# Side-chain swaps in a nanobody against a DUF2249 domain-containing protein

A lysine in a loop just past a helix marks the site on the target, a bacterial DUF2249 domain-containing protein. In the starting nanobody, CDR2 meets this lysine with acidic and aromatic side chains, framework tryptophans rest on the helix, and CDR3 pairs with the target's N-terminal strand. All structures and binding effects described here are computed, and none has been measured.

Target sequence: MELDVREIPPRERHPRIFALFDALKPGEGFVLVNDHDPKPLYYQFQAERPGQVDWTYLEEGPSVWRVRIGKR

Starting nanobody: QVQLVETGGGLVQPGGSLRLSCAASGFSFGDGMAGWARQVPGKGLEWVSRIYSDGDLWYQDSVKGRFTISRDNAKSTVYLQMNSLKPEDTAVYYCAKLIREGFIVRLLWGQGTQVTVSS

In silico complex, binder last:
């Protein structure tokens, strides 16, 4: 299950990603597909959803970044 | 053409009730999560309620006991019954549906309907 944000305006990406994450049940997850390293998103999840997020890099650029984001 | 259309918003006095409807068009509604989020002036988007394919329901704490989400898959429609409305419920309400397109998932959002709770 993938969420591809590459065609989404950058200012809209984080709100859409958080909306999907919050709608998941524990044990569910998705793969984020982005055009650059989503490290700022990782720090935002740590700050705003502490203890809830599994984060696994699947593809690390240079043009396509894939991260599995899971809900504990 | 794939879209969600919300109806039922309006102006209501505190303590009043409204029923929001969200009809899907251009696609099979099917299983999967559907829900309602709201944009409060000056704040970000927040989930209000979600209904899941297994029948589980979720409500934001501020609306529990006052709001009820339901759906009718035969009509491809999701409803939000809002009772005991308060001024702080004033917002644009958006319907959302989880859509799978092959291996890609997205939340499909409606255009929004204004709910205003004021004397």
């Amino acid at each position: 299950m993938e969420l591809d944000v590459r065609e989404i305006p950058p200012r809209e990406r984080h709100p859409r990603i958080f909306a999907l994450f919050d709608a998941l049940k524990p044990g569910e997850g998705f793969v984020l597909v982005n055009d650059h390293d989503p490290k700022p998103l990782y720090y935002q999840f740590q700050a705003e959803r502490p203890g809830q997020v599994d984060w696994t890099y699947l593809e690390e650029g240079p043009s396509v970044w894939r991260v599995r984001i899971g809900k504990r | 053409q794939v879209q969600l259309v919300e109806t039922g918003g309006g102006l209501v006095q505190p303590g009043g009730s409204l029923r929001l409807s969200c009809a899907a068009s251009g696609f099979s509604f099917g299983d999967g999560m559907a829900g309602w989020a709201r944009q409060v002036p000056g704040k970000g988007l927040e989930w209000v309620s979600r209904i899941y394919s297994d029948g589980d329901l979720w409500y934001q704490d501020s609306v529990k006991g006052r709001f009820t989400i339901s759906r009718d898959n035969a009509k491809s429609t999701v409803y939000l019954q809002m009772n005991s409305l308060k001024p702080e419920d004033t917002a644009v309400y958006y319907c959302a549906k989880l859509i799978r397109e092959g291996f890609i998932v997205r939340l499909l959002w409606g255009q929004g309907t204004q709910v205003t709770v004021s004397s």

Residues are numbered sequentially along each chain, not by an antibody convention. Each round makes one or more swaps in the parent sequence, the best binder design up to that point, and is judged against it.

Round 1. Y52→K is predicted to diminish binding sharply. In CDR2, the tyrosine lies against target A23 and K25 and hydrogen-bonds to the A23 backbone. The variant cannot be placed reliably, plausibly because it gives up the ring and brings a positive charge beside target K25.

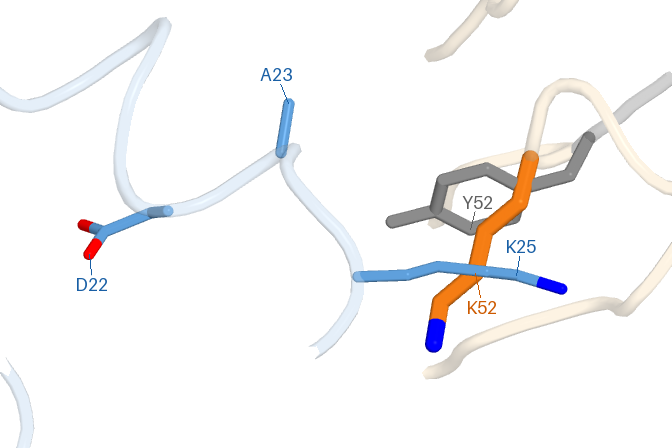
Y52→K laid onto the parent's pose, with the old side chain in gray, the new one in orange and target D22, A23 and K25 in blue. Only one of the repeated predictions is pictured each time, with dashes for its possible hydrogen bonds; some don't hold up in repeat predictions, and the text doesn't count them.

Round 2. D56→N leaves predicted binding about the same. The CDR2 aspartate touches target K25 and forms a salt bridge with it, whereas asparagine only grazes it. This charge seems dispensable, perhaps because binder D54 also pairs with the lysine. The parent sequence keeps D56.

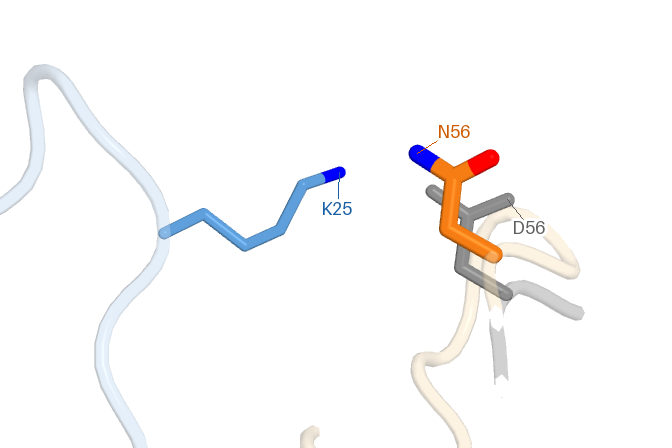
D56→N beside target K25.

Round 3. R106→D outperforms the parent sequence in silico by a wide margin. The CDR3 arginine has no consistent partner, while aspartate settles against L3 on the target's strand. A short, acidic side chain probably suits this spot better than a long, basic one. D106 is carried forward.

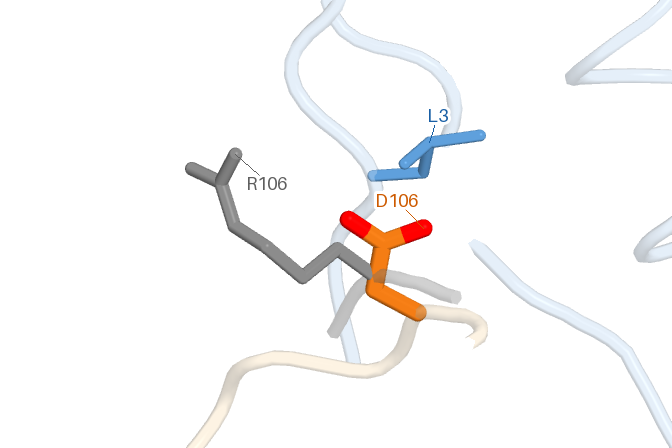
R106→D beside target L3.

Round 4. Together, M33→D and R100→Y are predicted to diminish binding greatly. In the parent sequence, M33 of CDR1 brushes target A23, and R100 of CDR3 lies on target M1 while forming a salt bridge with E28. The variant has no dependable pose. Losing that bridge or putting a charge near the alanine could each be costly, but their effects cannot be separated here.

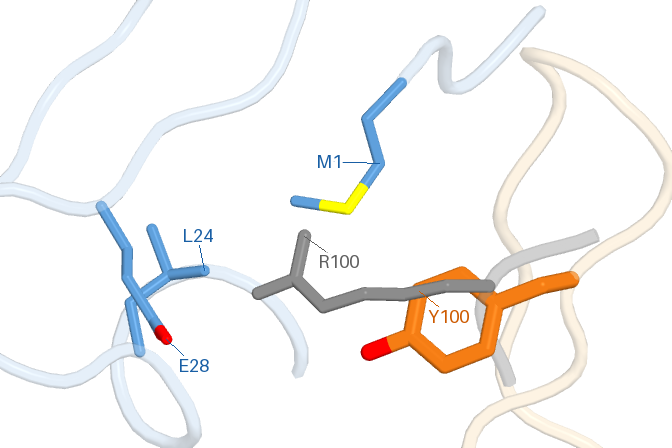
R100→Y with target M1, L24 and E28.

Round 5. D56→W underperforms severely in silico. The aspartate's salt bridge to target K25 is removed, and the binder's placement becomes uncertain. Since neutral asparagine is tolerated here, the bulk of tryptophan is a likelier cause than the missing charge.

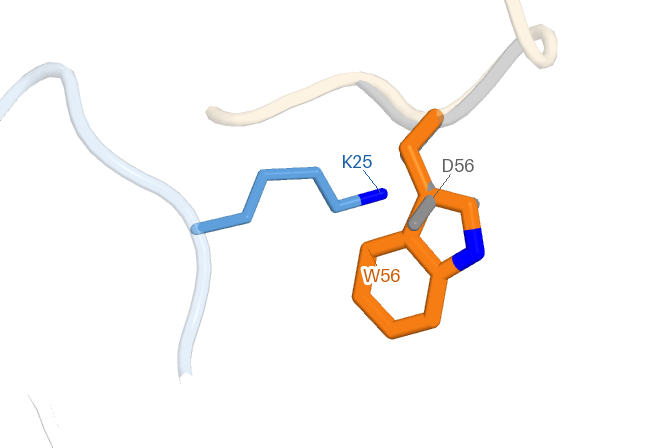
D56→W laid onto the parent's pose, beside target K25.

Round 6. V105→I is predicted to boost binding. Either CDR3 residue sits against target M1, E2 and L20 and makes a main-chain hydrogen bond with E2. With the partners unchanged, the extra carbon may simply fill the space between strand and helix better, while preserving the β-branching that favors an extended backbone. I105 joins the parent sequence.

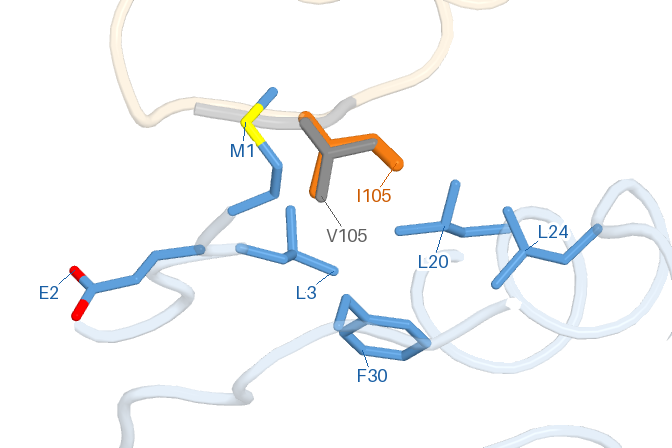
V105→I among target M1, E2, L3, L20, L24 and F30.

Round 7. With R50→F, the design underperforms heavily in silico. The CDR2 arginine rests on target A23 and hydrogen-bonds to the backbone of D22. Phenylalanine touches both residues, and binder I105 gains contact with target F30, but the ring cannot donate that hydrogen bond. Added nonpolar contact apparently does not replace a polar link to the end of the helix.

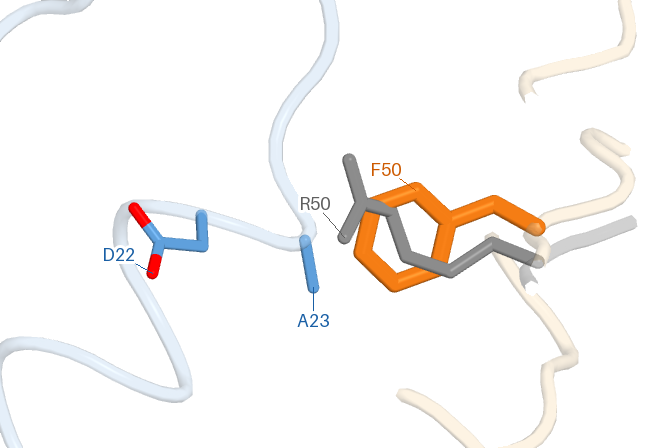
R50→F beside target D22 and A23.

Round 8. Combining Y52→N with G102→I is predicted to diminish binding steeply. Asparagine still touches target K25 but lacks the tyrosine's hydrogen bond to A23, and binder D56 loses its hold on K25. In CDR3, glycine skims target M1, while isoleucine finds no lasting contact. New contacts from binder R50 to target D22 and from binder I105 to target F30 do not compensate. Disruption around CDR2 is a plausible cause, though neither swap is tested alone.

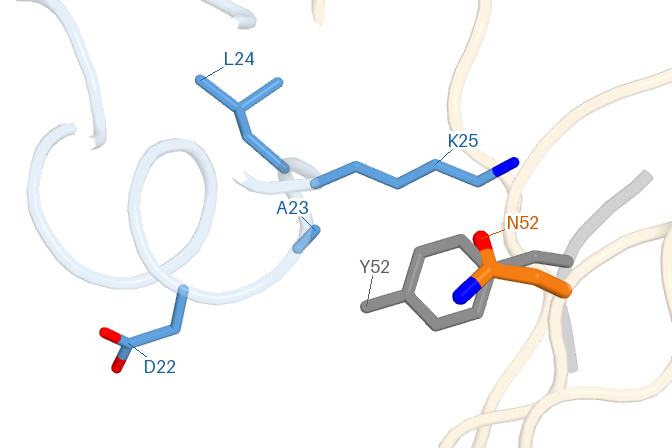
Y52→N with target D22, A23, L24 and K25.

Round 9. I105→F greatly underperforms the parent sequence in silico. The ring keeps contact with target M1 and L20 and reaches L24 and F30, but it leaves E2, giving up the main-chain hydrogen bond. A side chain this large may pull CDR3 away from the target's strand.

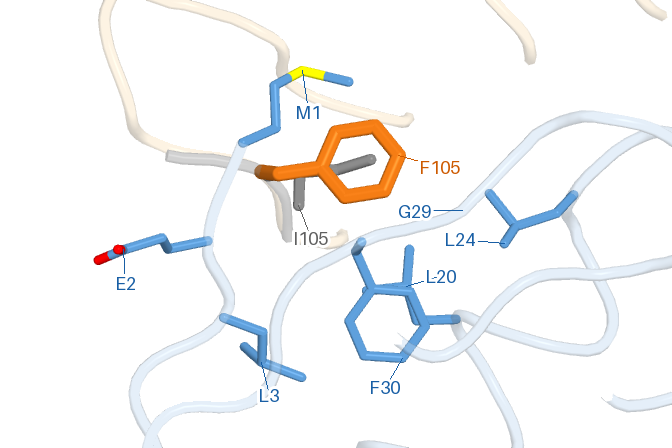
I105→F among target M1, E2, L3, L20, L24, G29 and F30.

Round 10. F103→V makes little difference to predicted binding. Both residues hydrogen-bond to target E2 from backbone to backbone, which suggests that this CDR3 position has no need for a ring. The swap is not retained.

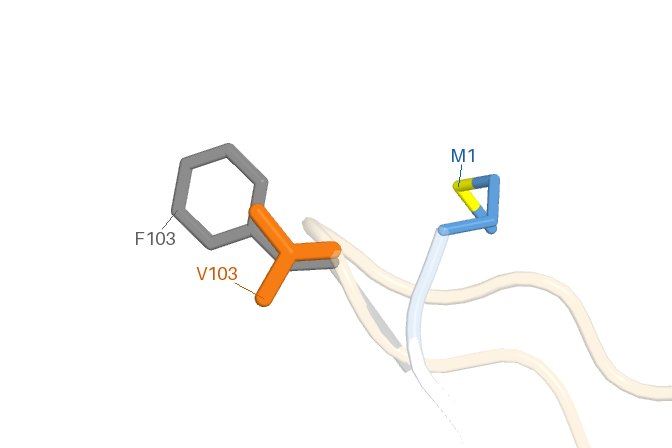
F103→V near target M1.

Round 11. The pair F103→G and I104→R is predicted to boost binding. Glycine preserves the main-chain bond to target E2. Arginine, like the isoleucine before it, only skims target M1 and E2, but it also comes within reach of D4. Attraction to these acidic residues or a more pliable CDR3 could help, although the contacts do not settle which swap matters. Both are carried forward.

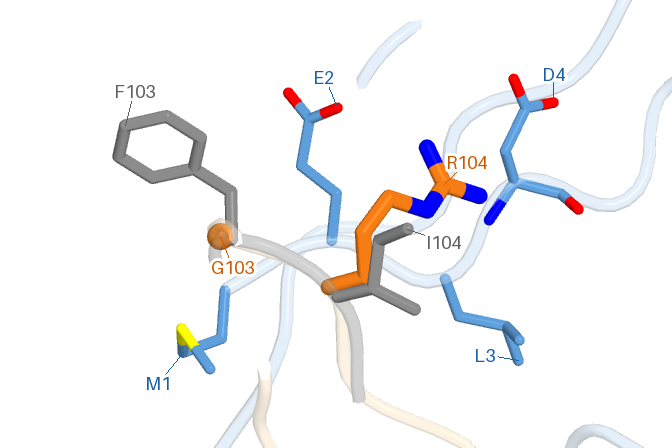
F103→G and I104→R along target M1, E2, L3 and D4.

Round 12. M33→W with R50→Y underperforms drastically in silico. Both original residues lie against target A23, and the arginine also bonds to the D22 backbone. No trustworthy pose emerges for the variant. The large rings may crowd the helix, and round 7 suggests that losing the arginine could be damaging enough by itself.

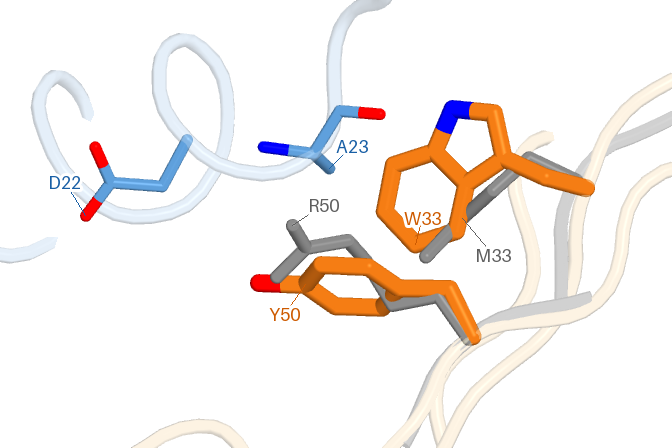
M33→W and R50→Y laid onto the parent's pose, beside target D22 and A23.

Round 13. D56→T performs on a par with the parent sequence in silico. A hydrogen bond to target K25 takes the place of the salt bridge. Alongside the asparagine and tryptophan results, this implies that a small polar residue suffices, charged or not. D56 stays.

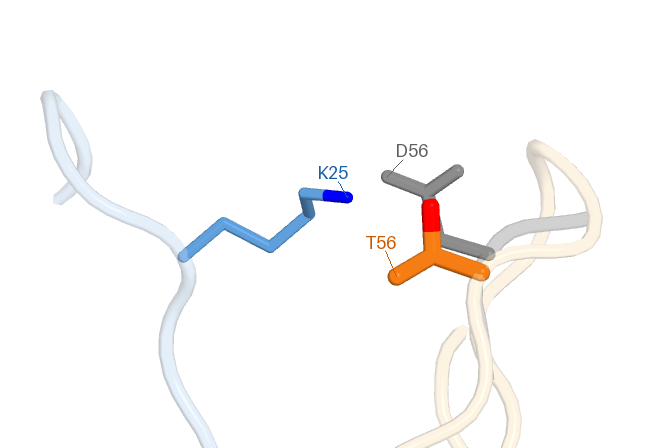
D56→T beside target K25.

Round 14. I105→M is predicted to diminish binding. Methionine keeps the main-chain bond to target E2 and contact with M1 and L20, but no longer nestles against E2. Binder D106 also loses a salt bridge that it makes with target R16 in the current parent sequence. A flexible, unbranched side chain may position this stretch of CDR3 less firmly.

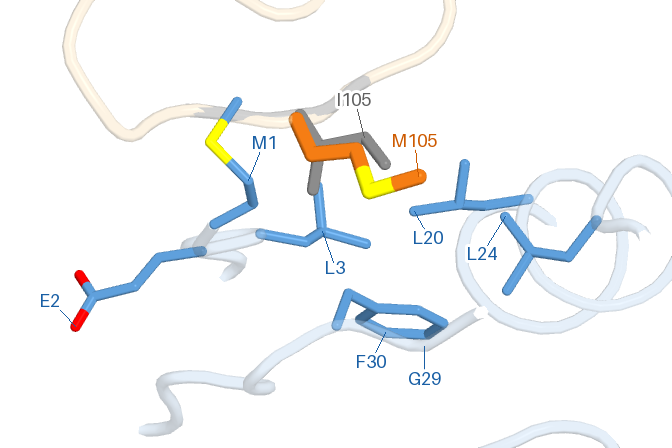
I105→M among target M1, E2, L3, L20, L24, G29 and F30.

Round 15. R100→F underperforms in silico. Phenylalanine covers target M1, as arginine does, but cannot form the salt bridge with E28. The charge pair therefore seems to contribute, which is also consistent with round 4.

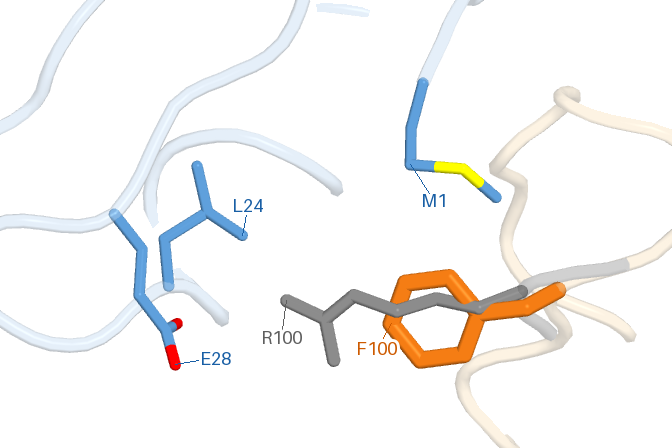
R100→F with target M1, L24 and E28.

Round 16. After L98→I, predicted binding is essentially unchanged. This CDR3 leucine makes only glancing contact with target L20 and L24, whereas isoleucine sits against L20 and A23. The closer contact brings no evident benefit, and L98 is kept.

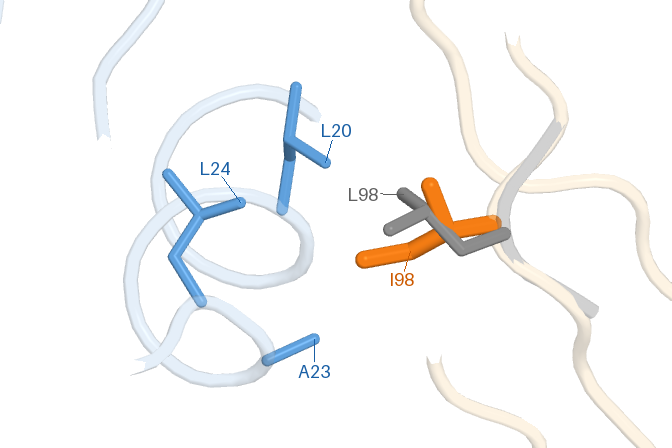
L98→I with target L20, A23 and L24.

The best design overall carries F103→G, I104→R, V105→I and R106→D, all in CDR3. It far outperforms the starting nanobody in silico, and its interface is predicted with confidence.

Final nanobody: QVQLVETGGGLVQPGGSLRLSCAASGFSFGDGMAGWARQVPGKGLEWVSRIYSDGDLWYQDSVKGRFTISRDNAKSTVYLQMNSLKPEDTAVYYCAKLIREGGRIDLLWGQGTQVTVSS

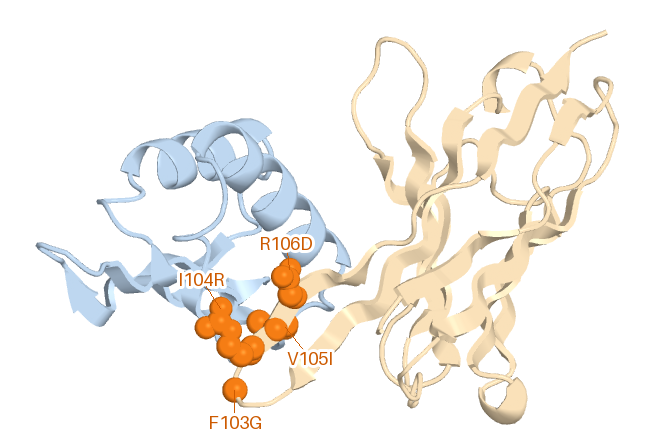
The whole final complex, with the target in pale blue, the binder in pale orange and the side chains that differ from the start as orange spheres.

Along the target's N-terminal strand, the predictions favor a CDR3 whose backbone bonds to target E2 from positions 103 and 105. Binder position 105 does best with a medium-sized, β-branched hydrophobic residue, isoleucine being the best tried. At binder position 106, aspartate is strongly preferred to arginine, and in the final model it touches target L3 and pairs with R16. Binder G103 and R104 are favored as a pair, and R100 supplies a positive charge opposite target E28.

At the target's helix and loop, the predictions favor keeping binder R50 and Y52, which hydrogen-bond to the backbones of target D22 and A23. Binder D54 and D56 meet target K25, though a small neutral polar residue serves about as well at 56. Binder M33, W47 and L107 cover the helix, but like D54 they are not tested individually. The changes to avoid are aromatic rings at binder positions 50, 56, 100 and 105, methionine at 105, and lysine in place of the tyrosine at 52.